# Fitting a nanobody to a bacterial DNA repair protein

How do you hold on to a surface where charged side chains, greasy ones and bare backbone lie side by side? Covering a nonpolar group is usually favorable, but a polar group stripped of its water needs a new partner. That was the problem posed by our target, a bacterial methylated-DNA--protein-cysteine methyltransferase. The structures and binding effects I describe, however plausible, were computed and not measured.

Here is the target: MTHTFIDSPIGTLTLVRNDAGLSGLFMPEHKPAPDEAIFGARKHAAFADAIEQFGEYWAGERTDFDLPLAPAGTAFQLRVWSALRTIPHGQTRTYGWIAEQIGQPTAVRAVGLANGRNPLSIVVPCHRVVGASGALTGYAGGVERKRFLLDHEAGAALDLSGSADSGTAGRRGAERSGAAGLDSVA

And here is the starting nanobody: EVQLVESGGGLVQPGGSLRLSCAASGFRFRGATTAWYRQAPGKGRELVAGINVLRSTDYADSVKGRFTISRDNAKNTLYLQMNSLRPEDTAVYYCAASRFTSTFEESSFDYWGQGTLVTVSS

Structure prediction before any mutation:
């Protein structure tokens, strides 16, 4: 297990990995608080791929993450988290929809609990699940961060589908910083 | 091309008020961290006020209670309302923005305006 910290517009993110891939991604004031004993040594270089991809995501230039993931959970949790990964960038689905996708349409409350236990915020997009009325229910990083992520993805989707106006806005030159973002190469 | 353009500076008497504006083009303030910095003659640049996407704000101790940062995302404009101005508020005021940070440290900002001069004297 190794970990690092990266800066982001929603605060400092904590990334944790093992040999199989990313095993944790936590926001400031994450609920429930992660057990810090599992973070292992700090090794920033082990996260170069994630740092680059988050820079692209914040710039509105990446819609999907291509990172090896190794979340730990129950069989039910893993099914829920796998279904979350099928929700497209810039879109939302209901908890009921997730329950149907995993073949357990009556398990909506349990889906909500499993969604709240997602160990890989953002890359496993639990922020894309909303209540039947569109209500933003709980989120491990808080409702304000959930609203930001949804608005960010909606704005990025409009930019990608609209005119080709400068997709280089906010990034130019040699290299984007992983935590602060670097110039887009995507 | 990203441009941040400050306006609203000028000469004002002590105790007076000014409202600074920063209009952005080529960059959307929605989803960004933005701040006002200032630089007095012969001094380093210092944070005046910042606001991020989580509606968190920060103010220099010297301006708390007198200055208010706000942002209108629809108009793509950042504001600084400055009340009860003092001679020590005399400085060039800069607008700054970044899409990659939630903090207001000077090194975290990717874009800076040219500044607008505020002079507070009788």
């Amino acid at each position: 297990m190794t970990h690092t910290f990266i800066d982001s517009p929603i605060g400092t993110l904590t990334l944790v990995r093992n040999d199989a891939g990313l095993s944790g991604l936590f926001m400031p004031e994450h609920k429930p608080a992660p057990d810090e004993a599992i973070f292992g040594a700090r090794k920033h270089a082990a996260f170069a791929d994630a740092i680059e991809q988050f820079g692209e995501y914040w710039a509105g230039e990446r819609t999907d993450f291509d990172l090896p993931l190794a979340p730990a959970g129950t069989a039910f949790q893993l099914r829920v988290w796998s279904a979350l990964r099928t929700i497209p960038h810039g879109q939302t689905r209901t908890y009921g929809w997730i329950a149907e996708q995993i073949g357990q349409p009556t398990a909506v409350r349990a889906v909500g609990l499993a969604n709240g236990r997602n160990p890989l915020s953002i890359v496993v997009p639990c922020h894309r699940v909303v209540g039947a009325s569109g209500a933003l229910t709980g989120y491990a990083g808080g409702v304000e961060r959930k609203r930001f992520l949804l608005d960010h993805e909606a704005g990025a989707a409009l930019d990608l589908s609209g005119s080709a106006d400068s997709g280089t806005a906010g990034r130019r030159g040699a290299e984007r910083s992983g935590a602060a973002g670097l110039d887009s190469v995507a | 091309e990203v441009q941040l353009v400050e306006s609203g500076g000028g000469l004002v008497q002590p105790g007076g008020s000014l409202r600074l504006s920063c209009a952005a083009s080529g960059f959307r303030f929605r989803g960004a961290t933005t701040a006002w910095y200032r630089q007095a003659p012969g001094k380093g640049r210092e944070l005046v006020a910042g606001i991020n996407v989580l509606r968190s704000t920060d103010y220099a101790d010297s301006v708390k209670g007198r200055f208010t940062i706000s942002r209108d995302n629809a108009k793509n404009t950042l504001y600084l309302q400055m009340n009860s101005l003092r001679p020590e508020d005399t400085a060039v005021y800069y607008c700054a923005a970044s899409r990659f940070t939630s903090t207001f440290e000077e090194s975290s900002f990717d874009y800076w305006g040219q500044g607008t001069l505020v002079t507070v004297s009788s």

Numbering runs sequentially along each chain, without an antibody scheme. At each step, a script made substitutions in the parent sequence, meaning the best design so far.

## The three binding loops

Let's begin with Gly26→Leu/Gly31→Trp/Leu54→Lys/Ser102→Ile, where the result was a loss in predicted binding relative to the start. These substitutions spanned all three loops. Neither design could be placed reliably on the target, so I have no contacts to explain the difference.

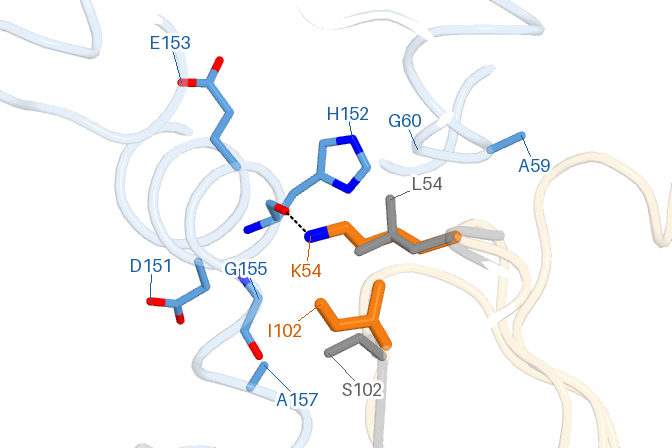
Leu54→Lys and Ser102→Ile near target Ala59, Asp151 and His152, with the old binder laid onto the new pose, old side chains gray, new ones orange and target residues blue. These views use one predicted model apiece and draw its polar contacts as dashes; the text follows the consensus of the predictions, so the two can differ.

Thr101→Asn, in CDR3, had an unfavorable effect on computed binding. It traded a branched alcohol for an amide, but the binding geometry remained unresolved, and so did the reason.

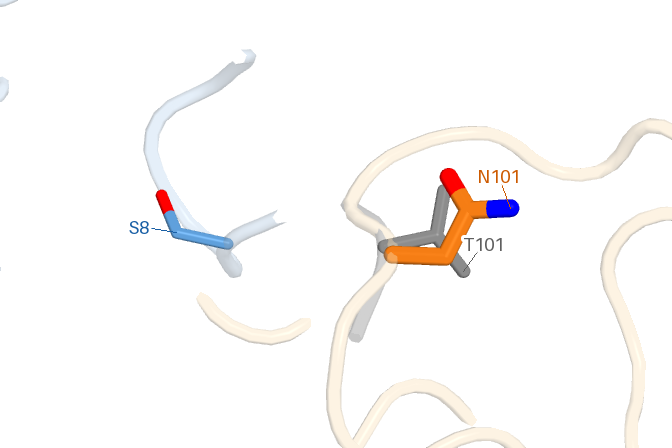
Thr101→Asn near target Ser8, with the old binder laid onto the new pose.

For Thr103→Arg, binding was expected to rise, and this variant became the parent sequence. The nanobody now took a defined position, although its new arginine only grazed target Asp7 and Thr12. A positive charge near that aspartate may have helped, but such light contact leaves the gain largely unexplained.

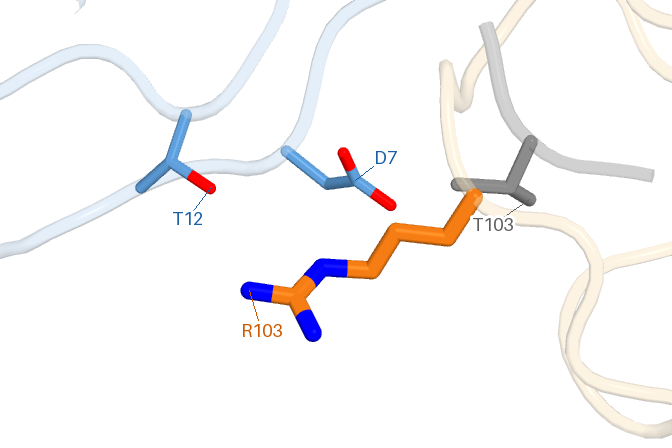
Thr103→Arg beside target Asp7 and Thr12.

Thr101→His was flagged as lower in predicted affinity. The threonine had hydrogen-bonded to target Asp7. Histidine also made that bond and added packing against the aspartate, while the nanobody shifted. Perhaps the ring was awkward to accommodate, since more contact brought no benefit.

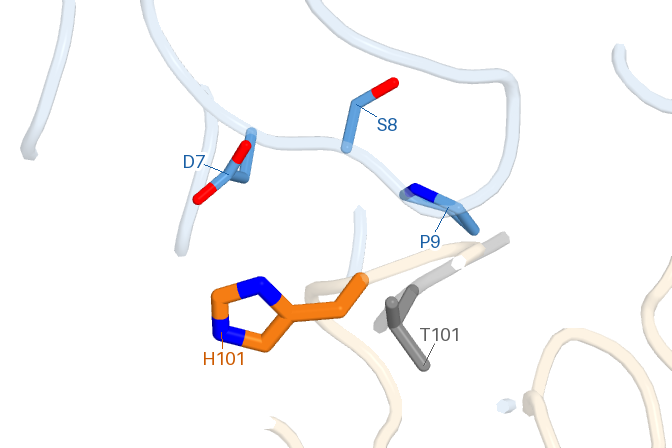
Thr101→His with target Asp7, Ser8 and Pro9.

## The Phe148 helix and its surroundings

With Gly31→Phe, the result was a large gain in predicted binding, and the substitution was carried forward. Glycine, in CDR1, had hardly reached target Pro9 and Phe148. The new ring lay against Phe148, Asp151 and His152 on a target helix, and as the pose adjusted, binder Arg30 also settled against Phe148. The likely lesson is that an aromatic side chain covered a surface that glycine had left open.

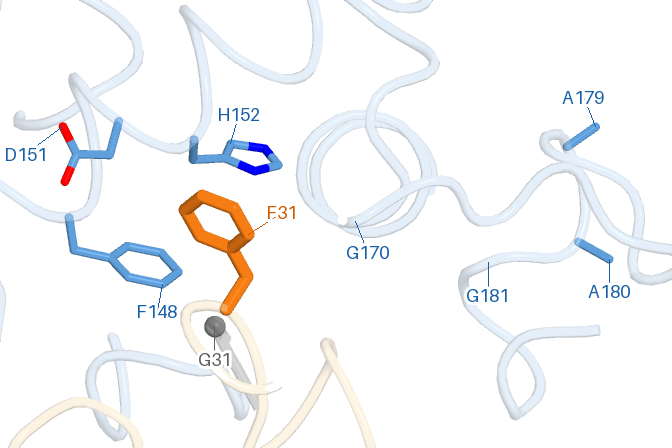
Gly31→Phe with target Phe148, Asp151 and His152.

Val53→Lys/Arg99→Trp/Ser102→Arg/Arg103→Thr was strongly unfavorable for modelled binding, and no reliable pose remained. In the parent sequence, Val53 had rested on target Phe148, Arg99 had hydrogen-bonded to the backbone of target Ala59, and Ser102 had bonded to target Asp7 and Ser8. Larger residues may have crowded these sites, and the earlier arginine substitution at 103 was undone, but we cannot separate the effects.

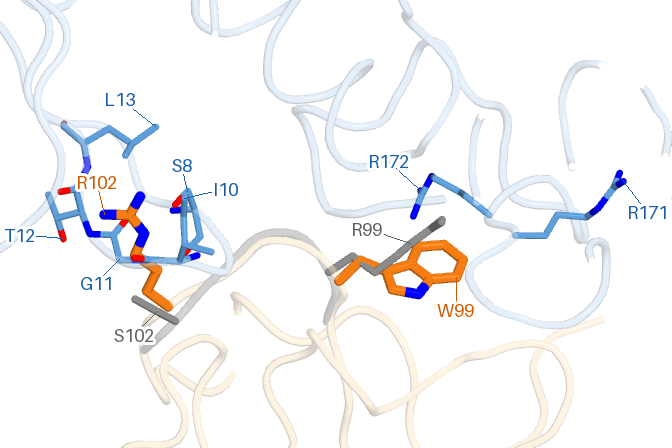
Arg99→Trp and Ser102→Arg, laid onto the earlier pose, near target Ser8, Ile10 and Arg172.

For Arg30→Asn, binding was expected to fall. Arginine had done two jobs, lying against target Phe148 and forming a salt bridge with target Asp151. The short, neutral asparagine merely brushed Phe148 in a shifted pose, suggesting that this position needed more reach.

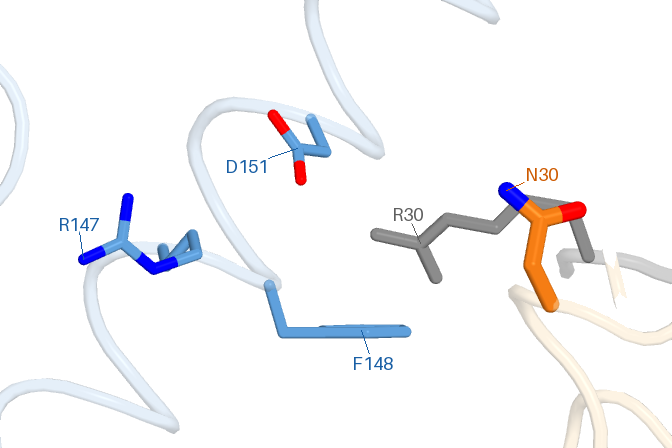
Arg30→Asn with target Arg147, Phe148 and Asp151.

Phe27→Thr/Arg30→Phe/Val53→Phe/Leu54→Phe sent predicted affinity sharply down, and the nanobody could no longer be placed. The charge that paired with target Asp151 was gone. In CDR2, rings replaced the valine against target Phe148 and the leucine against target Ile10, Glu144 and Arg145. They may have been too bulky, though no single substitution can take the blame.

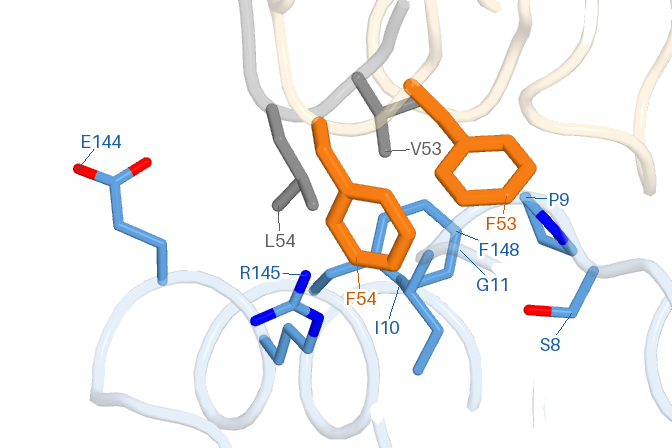
Val53→Phe and Leu54→Phe, laid onto the earlier pose, near target Ile10, Glu144, Arg145 and Phe148.

## The base of CDR1 and the Trp58 patch

For Thr34→Ser, the result was rough parity in predicted binding, and the parent sequence stayed as it was. Neither side chain made lasting contact with the target. The pose moved, and binder Arg30 and Ser102 lost their packing against target Phe148 and Pro9 respectively, apparently at little cost.

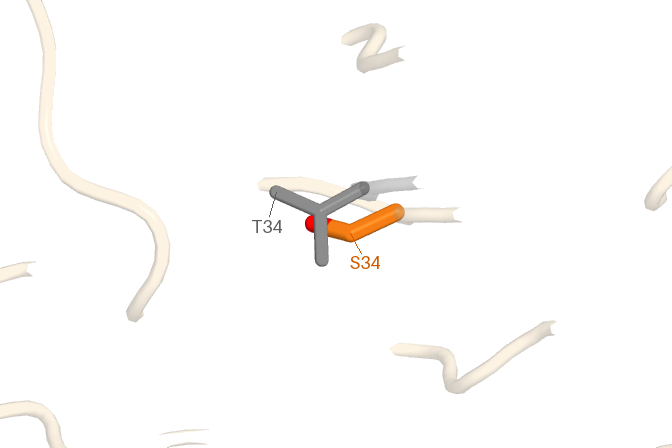
Thr34→Ser, with no target residue close enough to be drawn.

Arg99→Ser had an unfavorable effect on computed binding. Arginine had leaned on target Ala59 and hydrogen-bonded to its backbone, whereas serine only skimmed target Pro9 and Trp58. As the nanobody moved, its Arg28 gained contacts with target His152 and Ala156, while its Arg30 stopped packing against Phe148. Serine was probably too short to replace the lost bond.

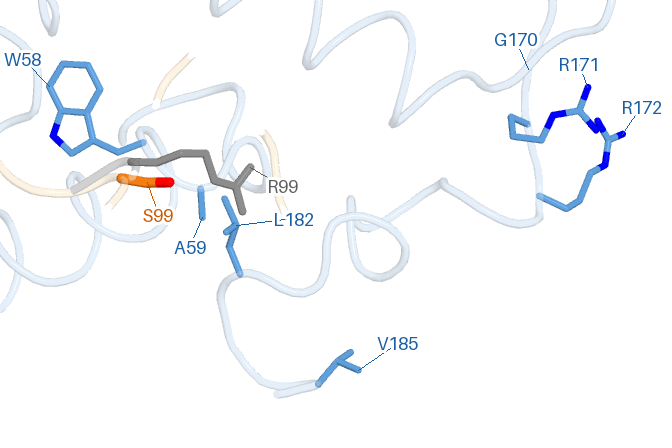
Arg99→Ser near target Trp58 and Ala59.

With Phe100→Leu, binding was expected to weaken. The ring had spanned target Gly55, Trp58 and Ala59, and leucine kept only Trp58. In the altered pose, binder Val53 picked up target Pro9, but binder Arg30 again lost its packing against Phe148. This patch seemed to favor a broad, flat side chain over one that was merely greasy.

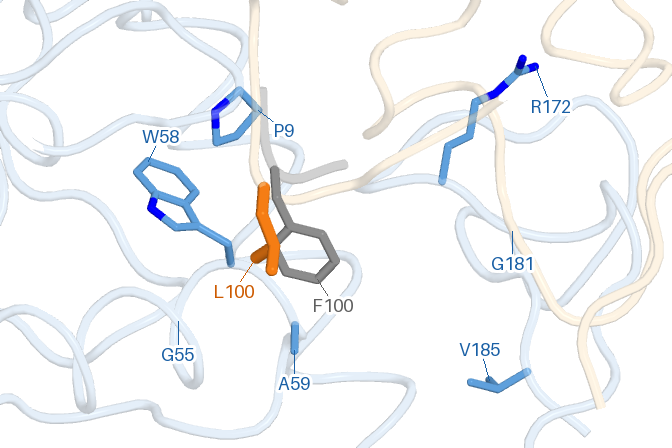
Phe100→Leu with target Gly55, Trp58 and Ala59.

Phe27→Leu/Phe100→Thr/Ser102→Lys/Ser108→Asn was flagged as far lower in predicted affinity, with no dependable pose. Binder Phe27 had bonded to target Thr168 through its backbone, and binder Ser108 had scarcely met target Asp7. I would therefore suspect the loss of the ring at 100, or a long lysine where serine had fitted against target Ser8 and Pro9, though neither was isolated here.

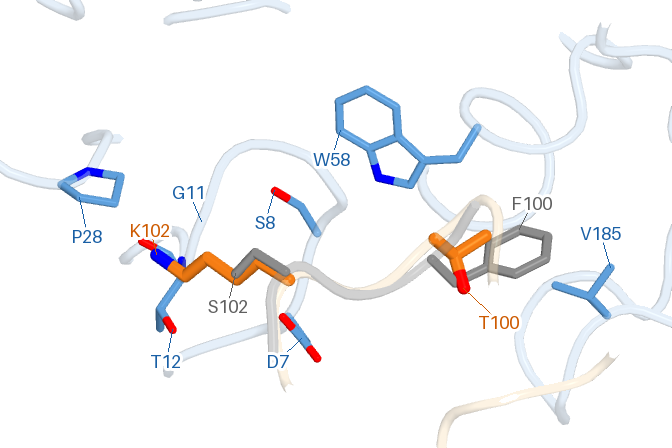
Phe100→Thr and Ser102→Lys, laid onto the earlier pose, near target Asp7, Ser8 and Trp58.

## The target loops around Leu158 and Ile10

For Arg30→Tyr/Thr34→Ser/Arg99→Lys/Tyr111→Glu, the result was a gain in predicted binding, and all four entered the parent sequence. Tyrosine at 30 gave up arginine's packing against target Phe148 and exchanged the salt bridge with Asp151 for a hydrogen bond, while lying against Asp151, Leu158 and Leu160. Binder Lys99 kept the bond to the backbone of target Ala59. Binder Ser34 and Glu111 made no steady contact, and the old Tyr111 had only grazed target Arg172.

The pose also shifted, bringing binder Arg28 to the backbone of target Gly155, Phe31 to target Leu158, and Val53 to target Pro9. Tyrosine offers a tempting explanation, with a ring for the leucines and a hydroxyl for the aspartate, but the gain belonged to the whole set.

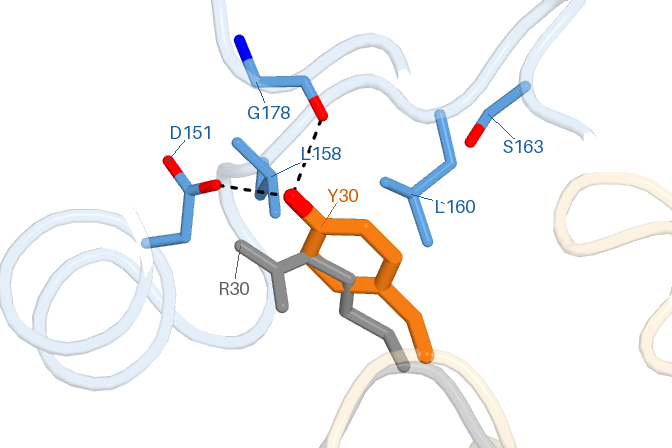
Arg30→Tyr near target Asp151, Leu158 and Leu160, with the old binder laid onto the new pose.

Leu54→Lys was strongly unfavorable for modelled binding. Leucine had nestled against target Ile10, Glu144 and Arg145, and this one substitution left no reliable pose. You might expect lysine to pair with the glutamate, but the site probably presented a nonpolar surface, made of the isoleucine and the carbon stems of its charged neighbors.

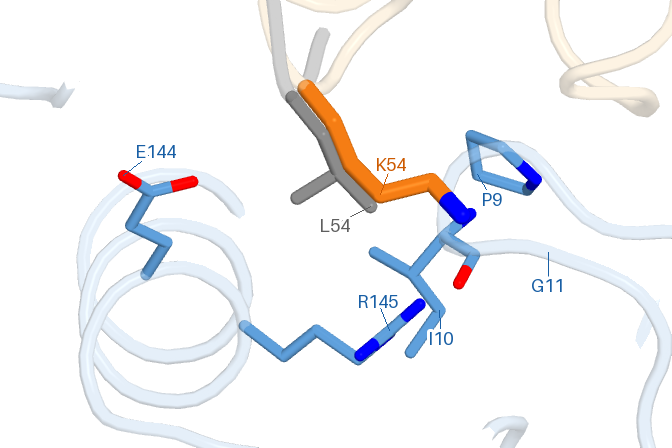
Leu54→Lys, laid onto the earlier pose, near target Ile10, Glu144 and Arg145.

For Tyr30→Phe/Val53→Leu/Phe100→Pro/Thr101→Val, binding was expected to fall steeply, and the placement became uncertain. Positions 30 and 101, which had hydrogen-bonded to target Asp151 and Asp7, both lost their hydroxyls. The ring against target Trp58 also disappeared, and the side chain against target Pro9 and Phe148 grew. Any of these could have contributed.

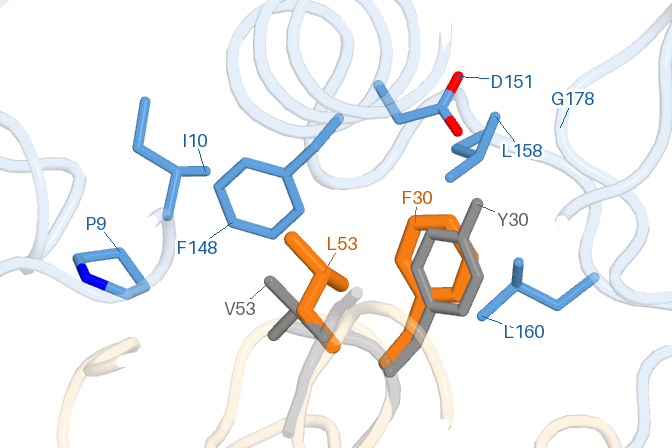
Tyr30→Phe and Val53→Leu, laid onto the earlier pose, near target Pro9, Phe148, Asp151 and Leu158.

Ile51→Thr/Leu54→Tyr/Tyr59→Leu/Arg103→Phe took predicted affinity far down, again without a trustworthy pose. Binder Ile51 had rested against target Asp165, Tyr59 had hydrogen-bonded to the backbone of target Gly167, and Arg103 had brushed target Asp7. Every variant that replaced Leu54 had fared worse, which suggests a preference for leucine, but this step disturbed too much to assign a cause.

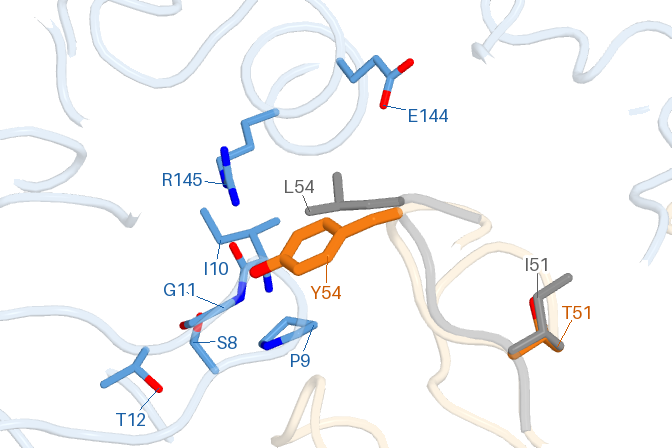
Ile51→Thr and Leu54→Tyr, laid onto the earlier pose, near target Ile10, Glu144 and Arg145.

## The whole interface

The best design carried Arg30→Tyr/Gly31→Phe/Thr34→Ser/Arg99→Lys/Thr103→Arg/Tyr111→Glu. It ranked far above the start in predicted binding, and its interface was modelled with confidence.

Here is its sequence: EVQLVESGGGLVQPGGSLRLSCAASGFRFYFATSAWYRQAPGKGRELVAGINVLRSTDYADSVKGRFTISRDNAKNTLYLQMNSLRPEDTAVYYCAASKFTSRFEESSFDEWGQGTLVTVSS

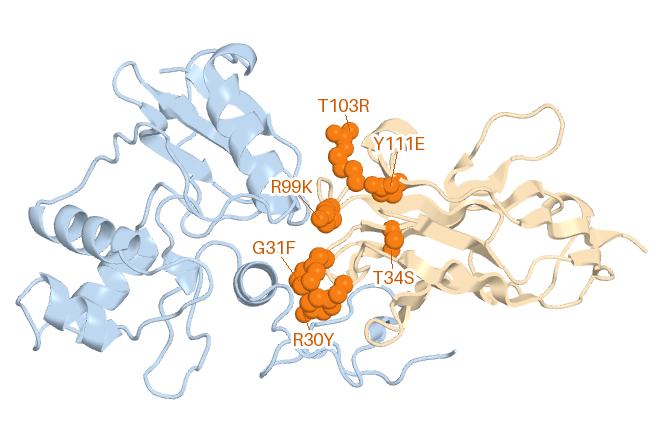
The whole final complex, with the target pale blue, the binder pale orange and side chains that differ from the start as orange spheres.

So what did this target want? In CDR1, the predictions favored phenylalanine at 31 against the target's Phe148 helix, and a residue at 30 able both to pack and to bond with target Asp151, as tyrosine and arginine did. In CDR2, they favored modest aliphatic side chains, Val53 and especially Leu54.

In CDR3, they favored a long hydrogen-bond donor at 99 for the backbone of target Ala59, a ring at 100 for target Trp58, small polar residues at 101 and 102 beside target Asp7 and Ser8, and arginine at 103. Binder Ile51, Arg55, Thr57 and Tyr59, with framework Ile69, Arg71 and Asn73, held the target stretch from Ser163 to Gly167, although none was tested alone.

The predictions argued against lysine at 54, shortening 30 or 99, removing the ring at 100, and putting asparagine or histidine at 101. Extra bulk at 53, 54 or 102 also looked worth avoiding, though that warning rested mainly on combined substitutions.